Nanobody replacements against a bacterial OmpA family protein

Target, an OmpA family protein (possibly a single domain): MKKVNTSAKNIFFVTGSAKLQPKSFKALNEVAAILKEDANLKLDIEGHTDNTGTDKINVPLSQNRAKSVFDYLVNKGGIDAGRLSSEGYGSSKPVADNKTAKGRGLNRRVEMKLKYY

Starting nanobody, numbered sequentially along the chain: QVQLVESGGGSVQAGGSLRLSCAASGYTLRYYTVGWFRQAPGKEREGVAALNGRSGSTYYADSVKGRFTVSLDNAKNTVYLQMNSLKPEDTALYYCAAWFGLPSGLMLPHEVQYWGQGTQVTVSA

Folding the sequences together gives this model.
Amino acid sequence: MKKVNTSAKNIFFVTGSAKLQPKSFKALNEVAAILKEDANLKLDIEGHTDNTGTDKINVPLSQNRAKSVFDYLVNKGGIDAGRLSSEGYGSSKPVADNKTAKGRGLNRRVEMKLKYY
Amino acid sequence: QVQLVESGGGSVQAGGSLRLSCAASGYTLRYYTVGWFRQAPGKEREGVAALNGRSGSTYYADSVKGRFTVSLDNAKNTVYLQMNSLKPEDTALYYCAAWFGLPSGLMLPHEVQYWGQGTQVTVSA
Repeated sequence: MKKVNTSAKNIFFVTGSAKLQPKSFKALNEVAAILKEDANLKLDIEGHTDNTGTDKINVPLSQNRAKSVFDYLVNKGGIDAGRLSSEGYGSSKPVADNKTAKGRGLNRRVEMKLKYY
Repeated sequence: QVQLVESGGGSVQAGGSLRLSCAASGYTLRYYTVGWFRQAPGKEREGVAALNGRSGSTYYADSVKGRFTVSLDNAKNTVYLQMNSLKPEDTALYYCAAWFGLPSGLMLPHEVQYWGQGTQVTVSA
């Protein structure tokens, strides 16, 4: 299967942390460029974890990861904060089987949903 | 709001061709990736082809490479899937889909923001 440039795997964090790895910056700079091209666009940022650990750990981690992306777009990207939202869901919205390492890797993600109002 | 409407499905004999259309309203395609998924009876929905509206990059599943072509008509805000050299295994319900696309990645159904209702393609031996 040919790859499509839509993977949530473009955004990476230091293990167990909300700190963005520098290899994420290219993708985030492209997101910022799109948002600058059309002021009518808004972006919803969603943090997600796999099911290892508890909600007491996973919900704040996912919230902080979504917030790190939000802050990058505002501070480095120059995007008005009112055009962005961030929310963490912990492990509550899996997209793959948490019983496998591959599935857990897919569940550990940040989703970005573009709104055109 | 945003709507995707597919057309062009139908029945054809193996070796034939069909062109699917997906007309979009309520948004401009330039900020999204638009693509086609398909689902055969008893199988999971799979990515077929996609086009990134911003970069123009195209992507194809290995099973359709060289036979299918995805294209965009900006004036009509319509994406097409030209399907040539059709095989019985191409029989499926074909869905138009749109999502916010960045360079790189796989066609993942959970990333899709907007789905069409689907158009049936049937290829007889």

Nothing here was measured, and all structures and outcomes are computed predictions.

1. Carrying Leu102Asn in CDR3, the binder was predicted to interact more weakly than the starting design. Leu102 had packed against target Val31 and shared a backbone hydrogen bond with target Thr6. The variant could not be placed reliably, but a polar amide probably suited that nonpolar contact poorly. The starting design remained the current lead.

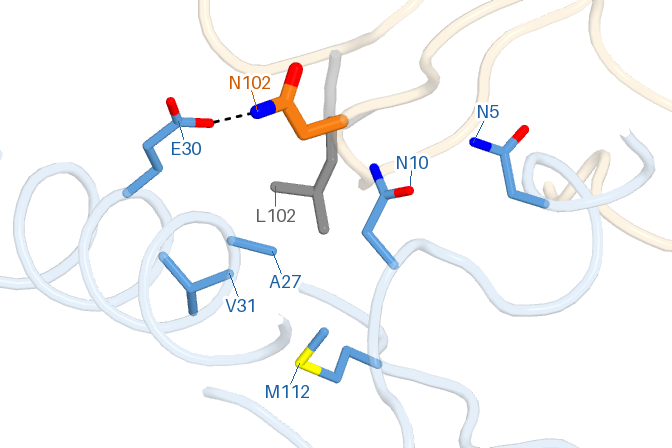
Leu102Asn with target Asn10, Ala27, Glu30 and Val31, showing the old side chain in gray, the new one in orange and target residues in blue. The close-ups each come from a single predicted structure, whose polar contacts are dashed; the text follows the consensus of the predictions, so the two can differ.

2. Arg30Tyr and Tyr31His in CDR1, together with Leu102Arg, produced much weaker predicted binding. Arg30 had formed a salt bridge with target Glu37, and Tyr31 had rested against target Ile34, Asp38, Leu41 and Tyr116. No dependable model emerged. Removing a charge pair, shrinking a ring and putting a charge beside target Val31 could each have contributed.

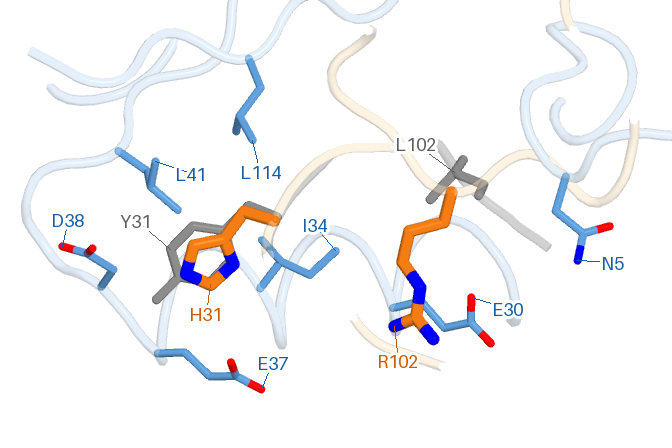
Tyr31His and Leu102Arg, overlaid on the earlier pose, with target Glu30, Ile34, Glu37 and Leu41.

3. Tyr32Phe in CDR1, with Gly101Leu and Pro103Asn in CDR3, was expected to strengthen the complex. Leu101 reached target Ile34, adding nonpolar contact where glycine had no side chain to offer. Phe32 still packed on target Leu114 but lacked tyrosine's hydrogen bond to its backbone, and Asn103 only grazed target Asn10, where proline had made a backbone hydrogen bond. The pose shifted, bringing binder Tyr31 onto target Glu37 and Leu114 and breaking binder Arg30's salt bridge. No single replacement could be credited, and all three entered the current lead.

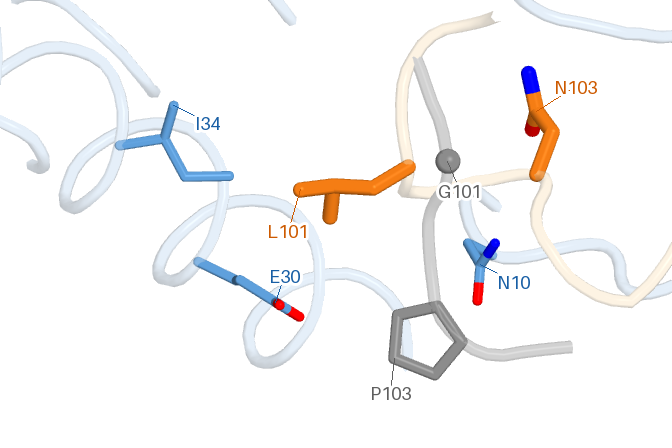
Pro103Asn and Gly101Leu with target Asn10, Glu30 and Ile34, the old binder overlaid on the new pose.

4. With Thr28Ala in CDR1 plus Phe100Val and Leu106Phe in CDR3, the modelled interaction was weaker than the current lead's. Phe100 had occupied a hydrophobic patch spanning target helix residues Val31 and Ile34 and strand residues Leu43, Met112 and Leu114. Valine reached only Leu114. Ala28 made no lasting contact, and Phe106's new packing on target Val4 and Ala8, in a shifted pose, apparently did not compensate.

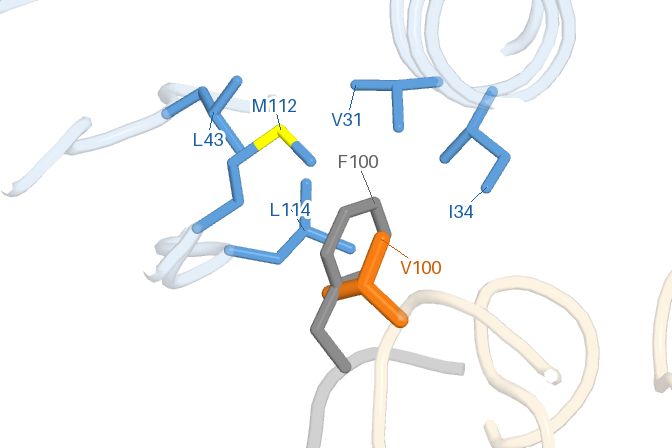
Phe100Val with target Val31, Ile34, Leu43, Met112 and Leu114.

5. Combining Phe32Met with the CDR2 replacements Arg54Leu and Tyr59Leu gave far weaker predicted binding. Phe32 had packed on target Leu114, while Tyr59 had only brushed target Asn5. Arg54 had lain against target Ile34 and paired with Glu37, a salt bridge leucine cannot make. That loss was a plausible cause, though the replacements were not separated and the variant's pose was uncertain.

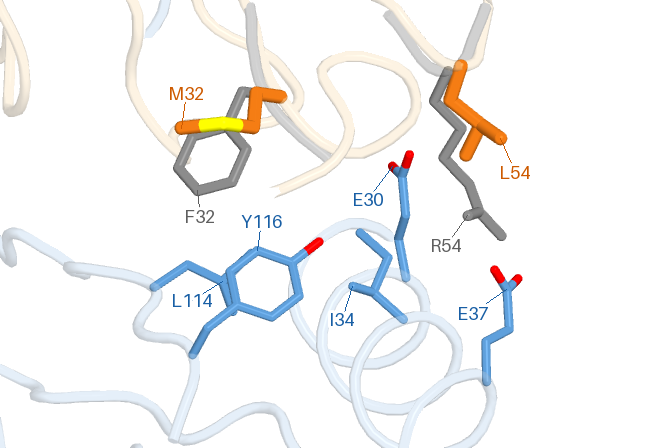
Arg54Leu and Phe32Met, overlaid on the earlier pose, with target Glu30, Ile34, Glu37 and Leu114.

6. Ser104Trp in CDR3 was expected to weaken the complex. Neither serine nor tryptophan held a consistent contact with the target, so the contacts did not explain the drop.

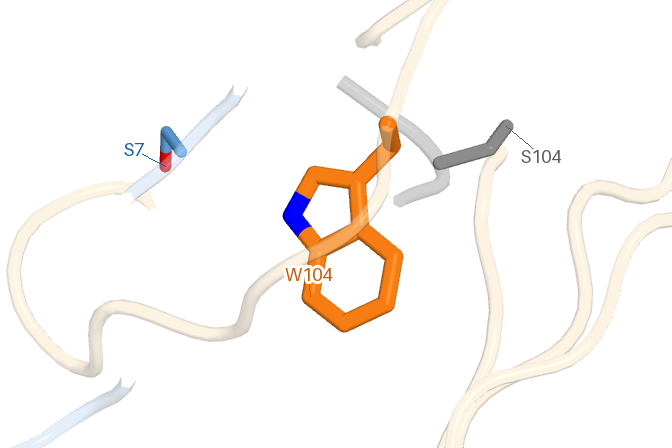
Ser104Trp with target Ser7.

7. Carrying Thr28Met and Phe100Glu, the binder was predicted to interact far more weakly than the current lead, and no reliable pose was found. Thr28 had only skimmed target Tyr116, so the likelier cause was Glu100, since burying a carboxylate in the hydrophobic patch would be costly.

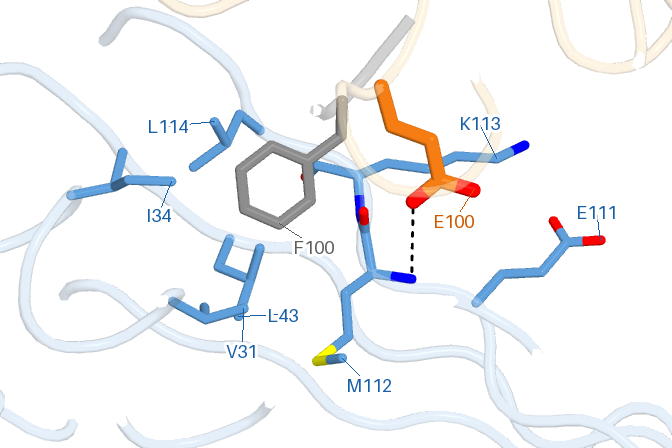
Phe100Glu with target Val31, Ile34, Leu43, Met112 and Leu114.

8. Gly105Asn in CDR3 produced tighter predicted binding and joined the current lead. Glycine had made no lasting contact, whereas asparagine lay against Val4 and Asn5 in the target's N-terminal loop. A small polar side chain seemed well suited to that partly polar stretch. Binder Arg54 also gained a salt bridge with target Glu30.

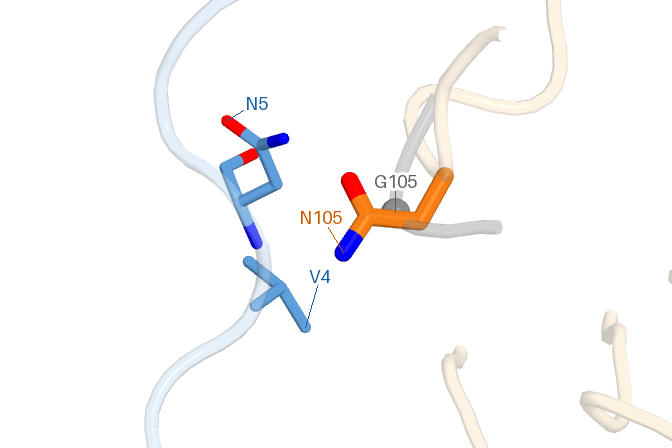
Gly105Asn with target Val4 and Asn5.

9. Leu106His and Gln113Trp, both in CDR3, were expected to weaken the complex greatly. Leu106 had packed on target Ser7 and Ala8, while Gln113 had lain against target Lys113 and hydrogen-bonded to the Leu114 backbone. The variant's placement was unreliable, so either the more polar histidine or the bulky tryptophan might have been responsible.

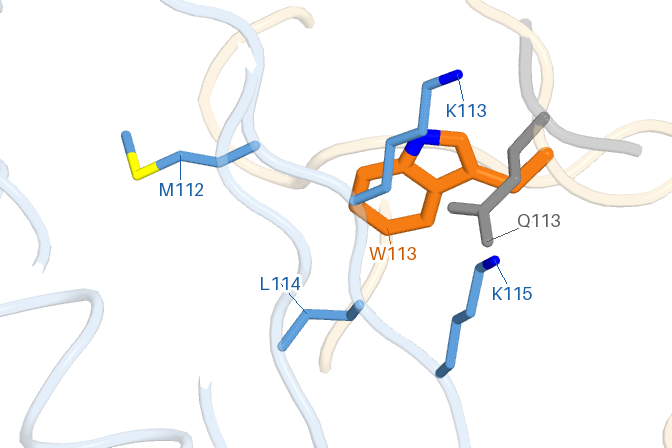
Gln113Trp with target Met112, Lys113, Leu114 and Lys115.

10. With Thr28Ser, the predicted interaction roughly matched that of the current lead. Both side chains only grazed target Tyr116, suggesting that threonine's methyl group contributed little. The current lead was kept.

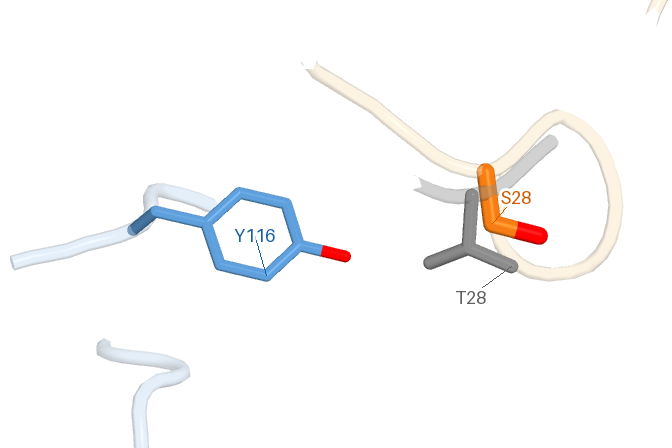
Thr28Ser with target Tyr116.

11. Thr58Tyr in CDR2, paired with Phe100Leu, gave much weaker modelled binding. Where threonine had barely reached target Lys2, tyrosine packed along Met1 to Lys3 and hydrogen-bonded to their backbone. Leu100 kept target Val31, Met112 and Leu114 but lost Ile34 and Leu43. The pose moved, and binder Tyr31 lost its hydrogen bond to target Glu37 and its packing on Leu114. New contacts at the chain's tip apparently could not offset these central losses.

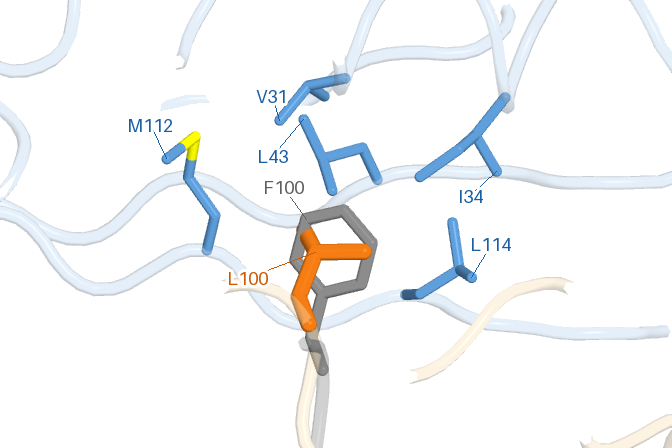
Phe100Leu with target Val31, Ile34, Leu43, Met112 and Leu114.

12. Tyr27Leu and Thr28Ser in CDR1 were expected to strengthen the complex, and both entered the current lead. Leucine packed on target Tyr116 as tyrosine had, and the backbone of Ser28 now hydrogen-bonded to that residue, although binder Asn103 lost a backbone hydrogen bond to target Asn10. Because Thr28Ser alone had been neutral, the gain probably depended on Leu27, whose smaller size may have let the loop settle closer.

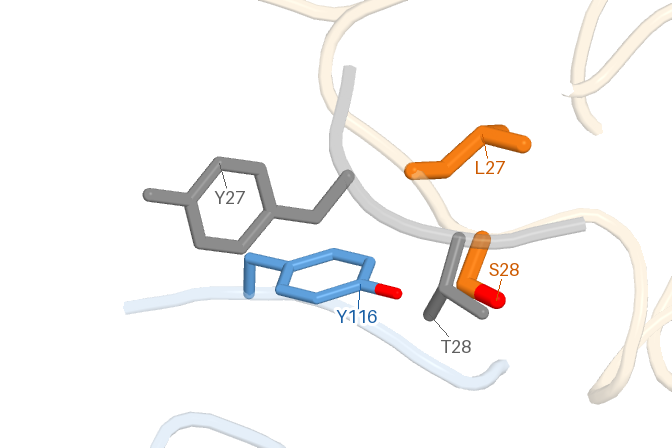
Tyr27Leu and Thr28Ser with target Tyr116.

13. Carrying Phe32Tyr and Leu102Thr, the binder was predicted to interact more weakly than the current lead. Tyr32 regained the hydrogen bond to the target Leu114 backbone. Thr102 kept a backbone hydrogen bond to target Asn10 and contact with Val31, but lost leucine's packing on Ala27 and Glu30. As in the first trial, a polar residue at 102 may have covered the helix poorly, though its effect was not isolated here.

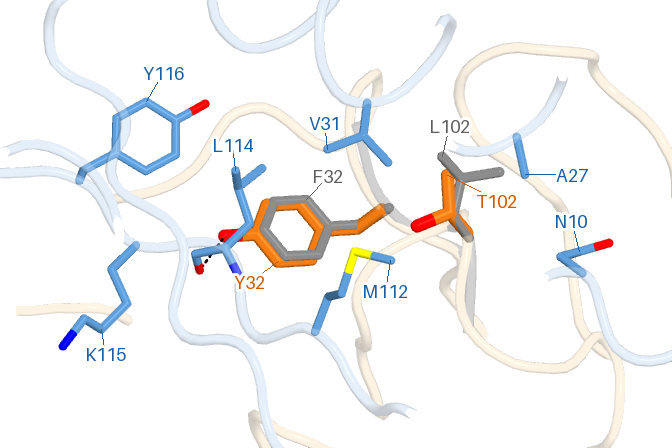
Leu102Thr and Phe32Tyr with target Asn10, Ala27, Val31 and Leu114.

14. Ser104Glu produced far weaker predicted binding. Serine by now rested against target Ala8, and glutamate lost that contact. Binder Tyr31 also lost its hydrogen bond to target Glu37 and its packing on Leu114, while Phe100 left target Ile34. Taken with the tryptophan result, this suggested that the loop needed a small residue here.

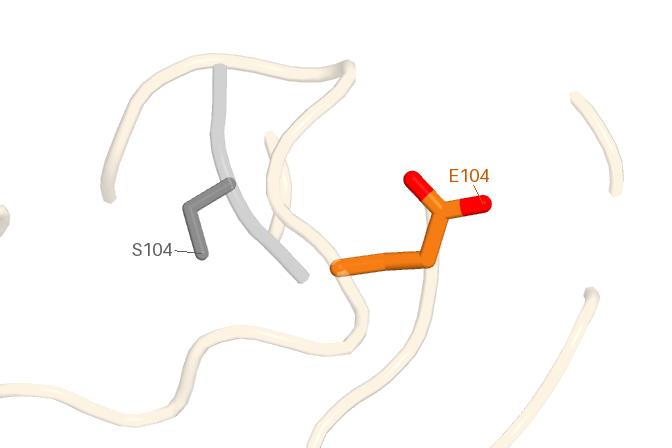
Ser104Glu, the old binder overlaid on the new pose, with no target residue near enough to draw.

15. Phe100Trp was expected to weaken the complex. The larger ring retained most of the hydrophobic patch and reached target Lys113, but lost Ile34. The pose shifted, costing binder Arg54 its salt bridge with target Glu30 and binder Tyr31 its contact with target Leu114. Tryptophan seemed too large to fit without displacing its neighbors.

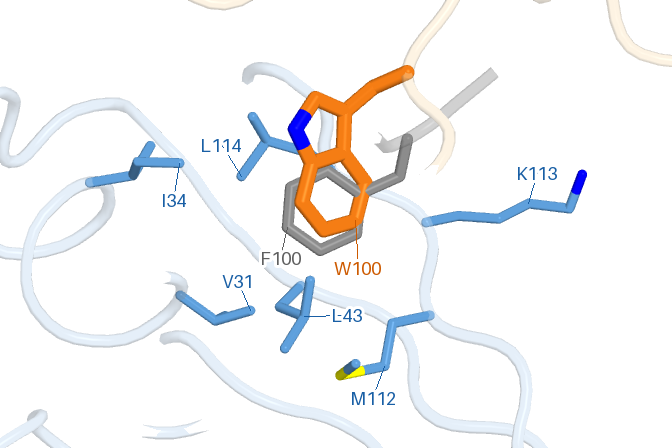
Phe100Trp with target Val31, Ile34, Leu43, Met112, Lys113 and Leu114.

16. With Thr58Val, the modelled interaction was weaker than the current lead's. Neither residue touched the target consistently, so any effect was presumably indirect. The pose shifted, binder Tyr31 lost its hydrogen bond to target Glu37 and its packing on Leu114, and Phe100 lost target Leu43.

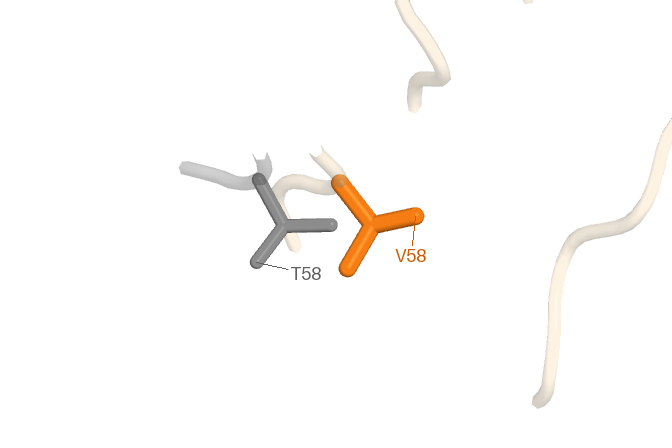
Thr58Val, with no target residue near enough to draw.

The best design overall came from trial 12 and carried Tyr27Leu, Thr28Ser, Tyr32Phe, Gly101Leu, Pro103Asn and Gly105Asn. Its interface was modelled with confidence, and its predicted binding was far better than at the start.

Final sequence: QVQLVESGGGSVQAGGSLRLSCAASGLSLRYFTVGWFRQAPGKEREGVAALNGRSGSTYYADSVKGRFTVSLDNAKNTVYLQMNSLKPEDTALYYCAAWFLLNSNLMLPHEVQYWGQGTQVTVSA

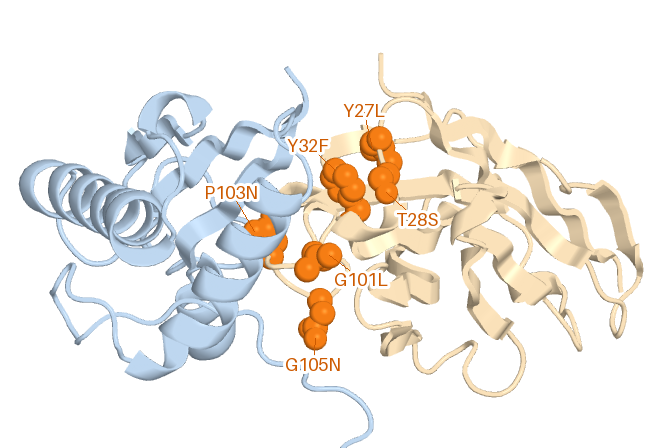
The final complex, with the target in pale blue, the binder in pale orange and side chains that differ from the start as orange spheres.

The predictions favored a hydrophobic center, with binder Phe100 spanning target Val31, Ile34, Leu43, Met112 and Leu114. Every variant with a smaller, larger or charged residue there did worse. Around it, the best design placed Leu101 and Leu102 on the target helix, Phe32 on target Leu114, and Tyr31 across helix and strands with a hydrogen bond to target Glu37.

At the edges, the models favored binder Arg54 pairing with target Glu30 and Glu37, and Leu27 and Ser28 beside target Tyr116. Binder Asn103, Asn105 and Gln113 supplied amides that hydrogen-bonded to the target backbone at Met112, Asn5 and Leu114, respectively, while Leu106 packed on the N-terminal loop. The predictions argued against polar residues at binder position 102, bulk or negative charge at 104, and replacing Thr58, even though it made no steady contact with the target.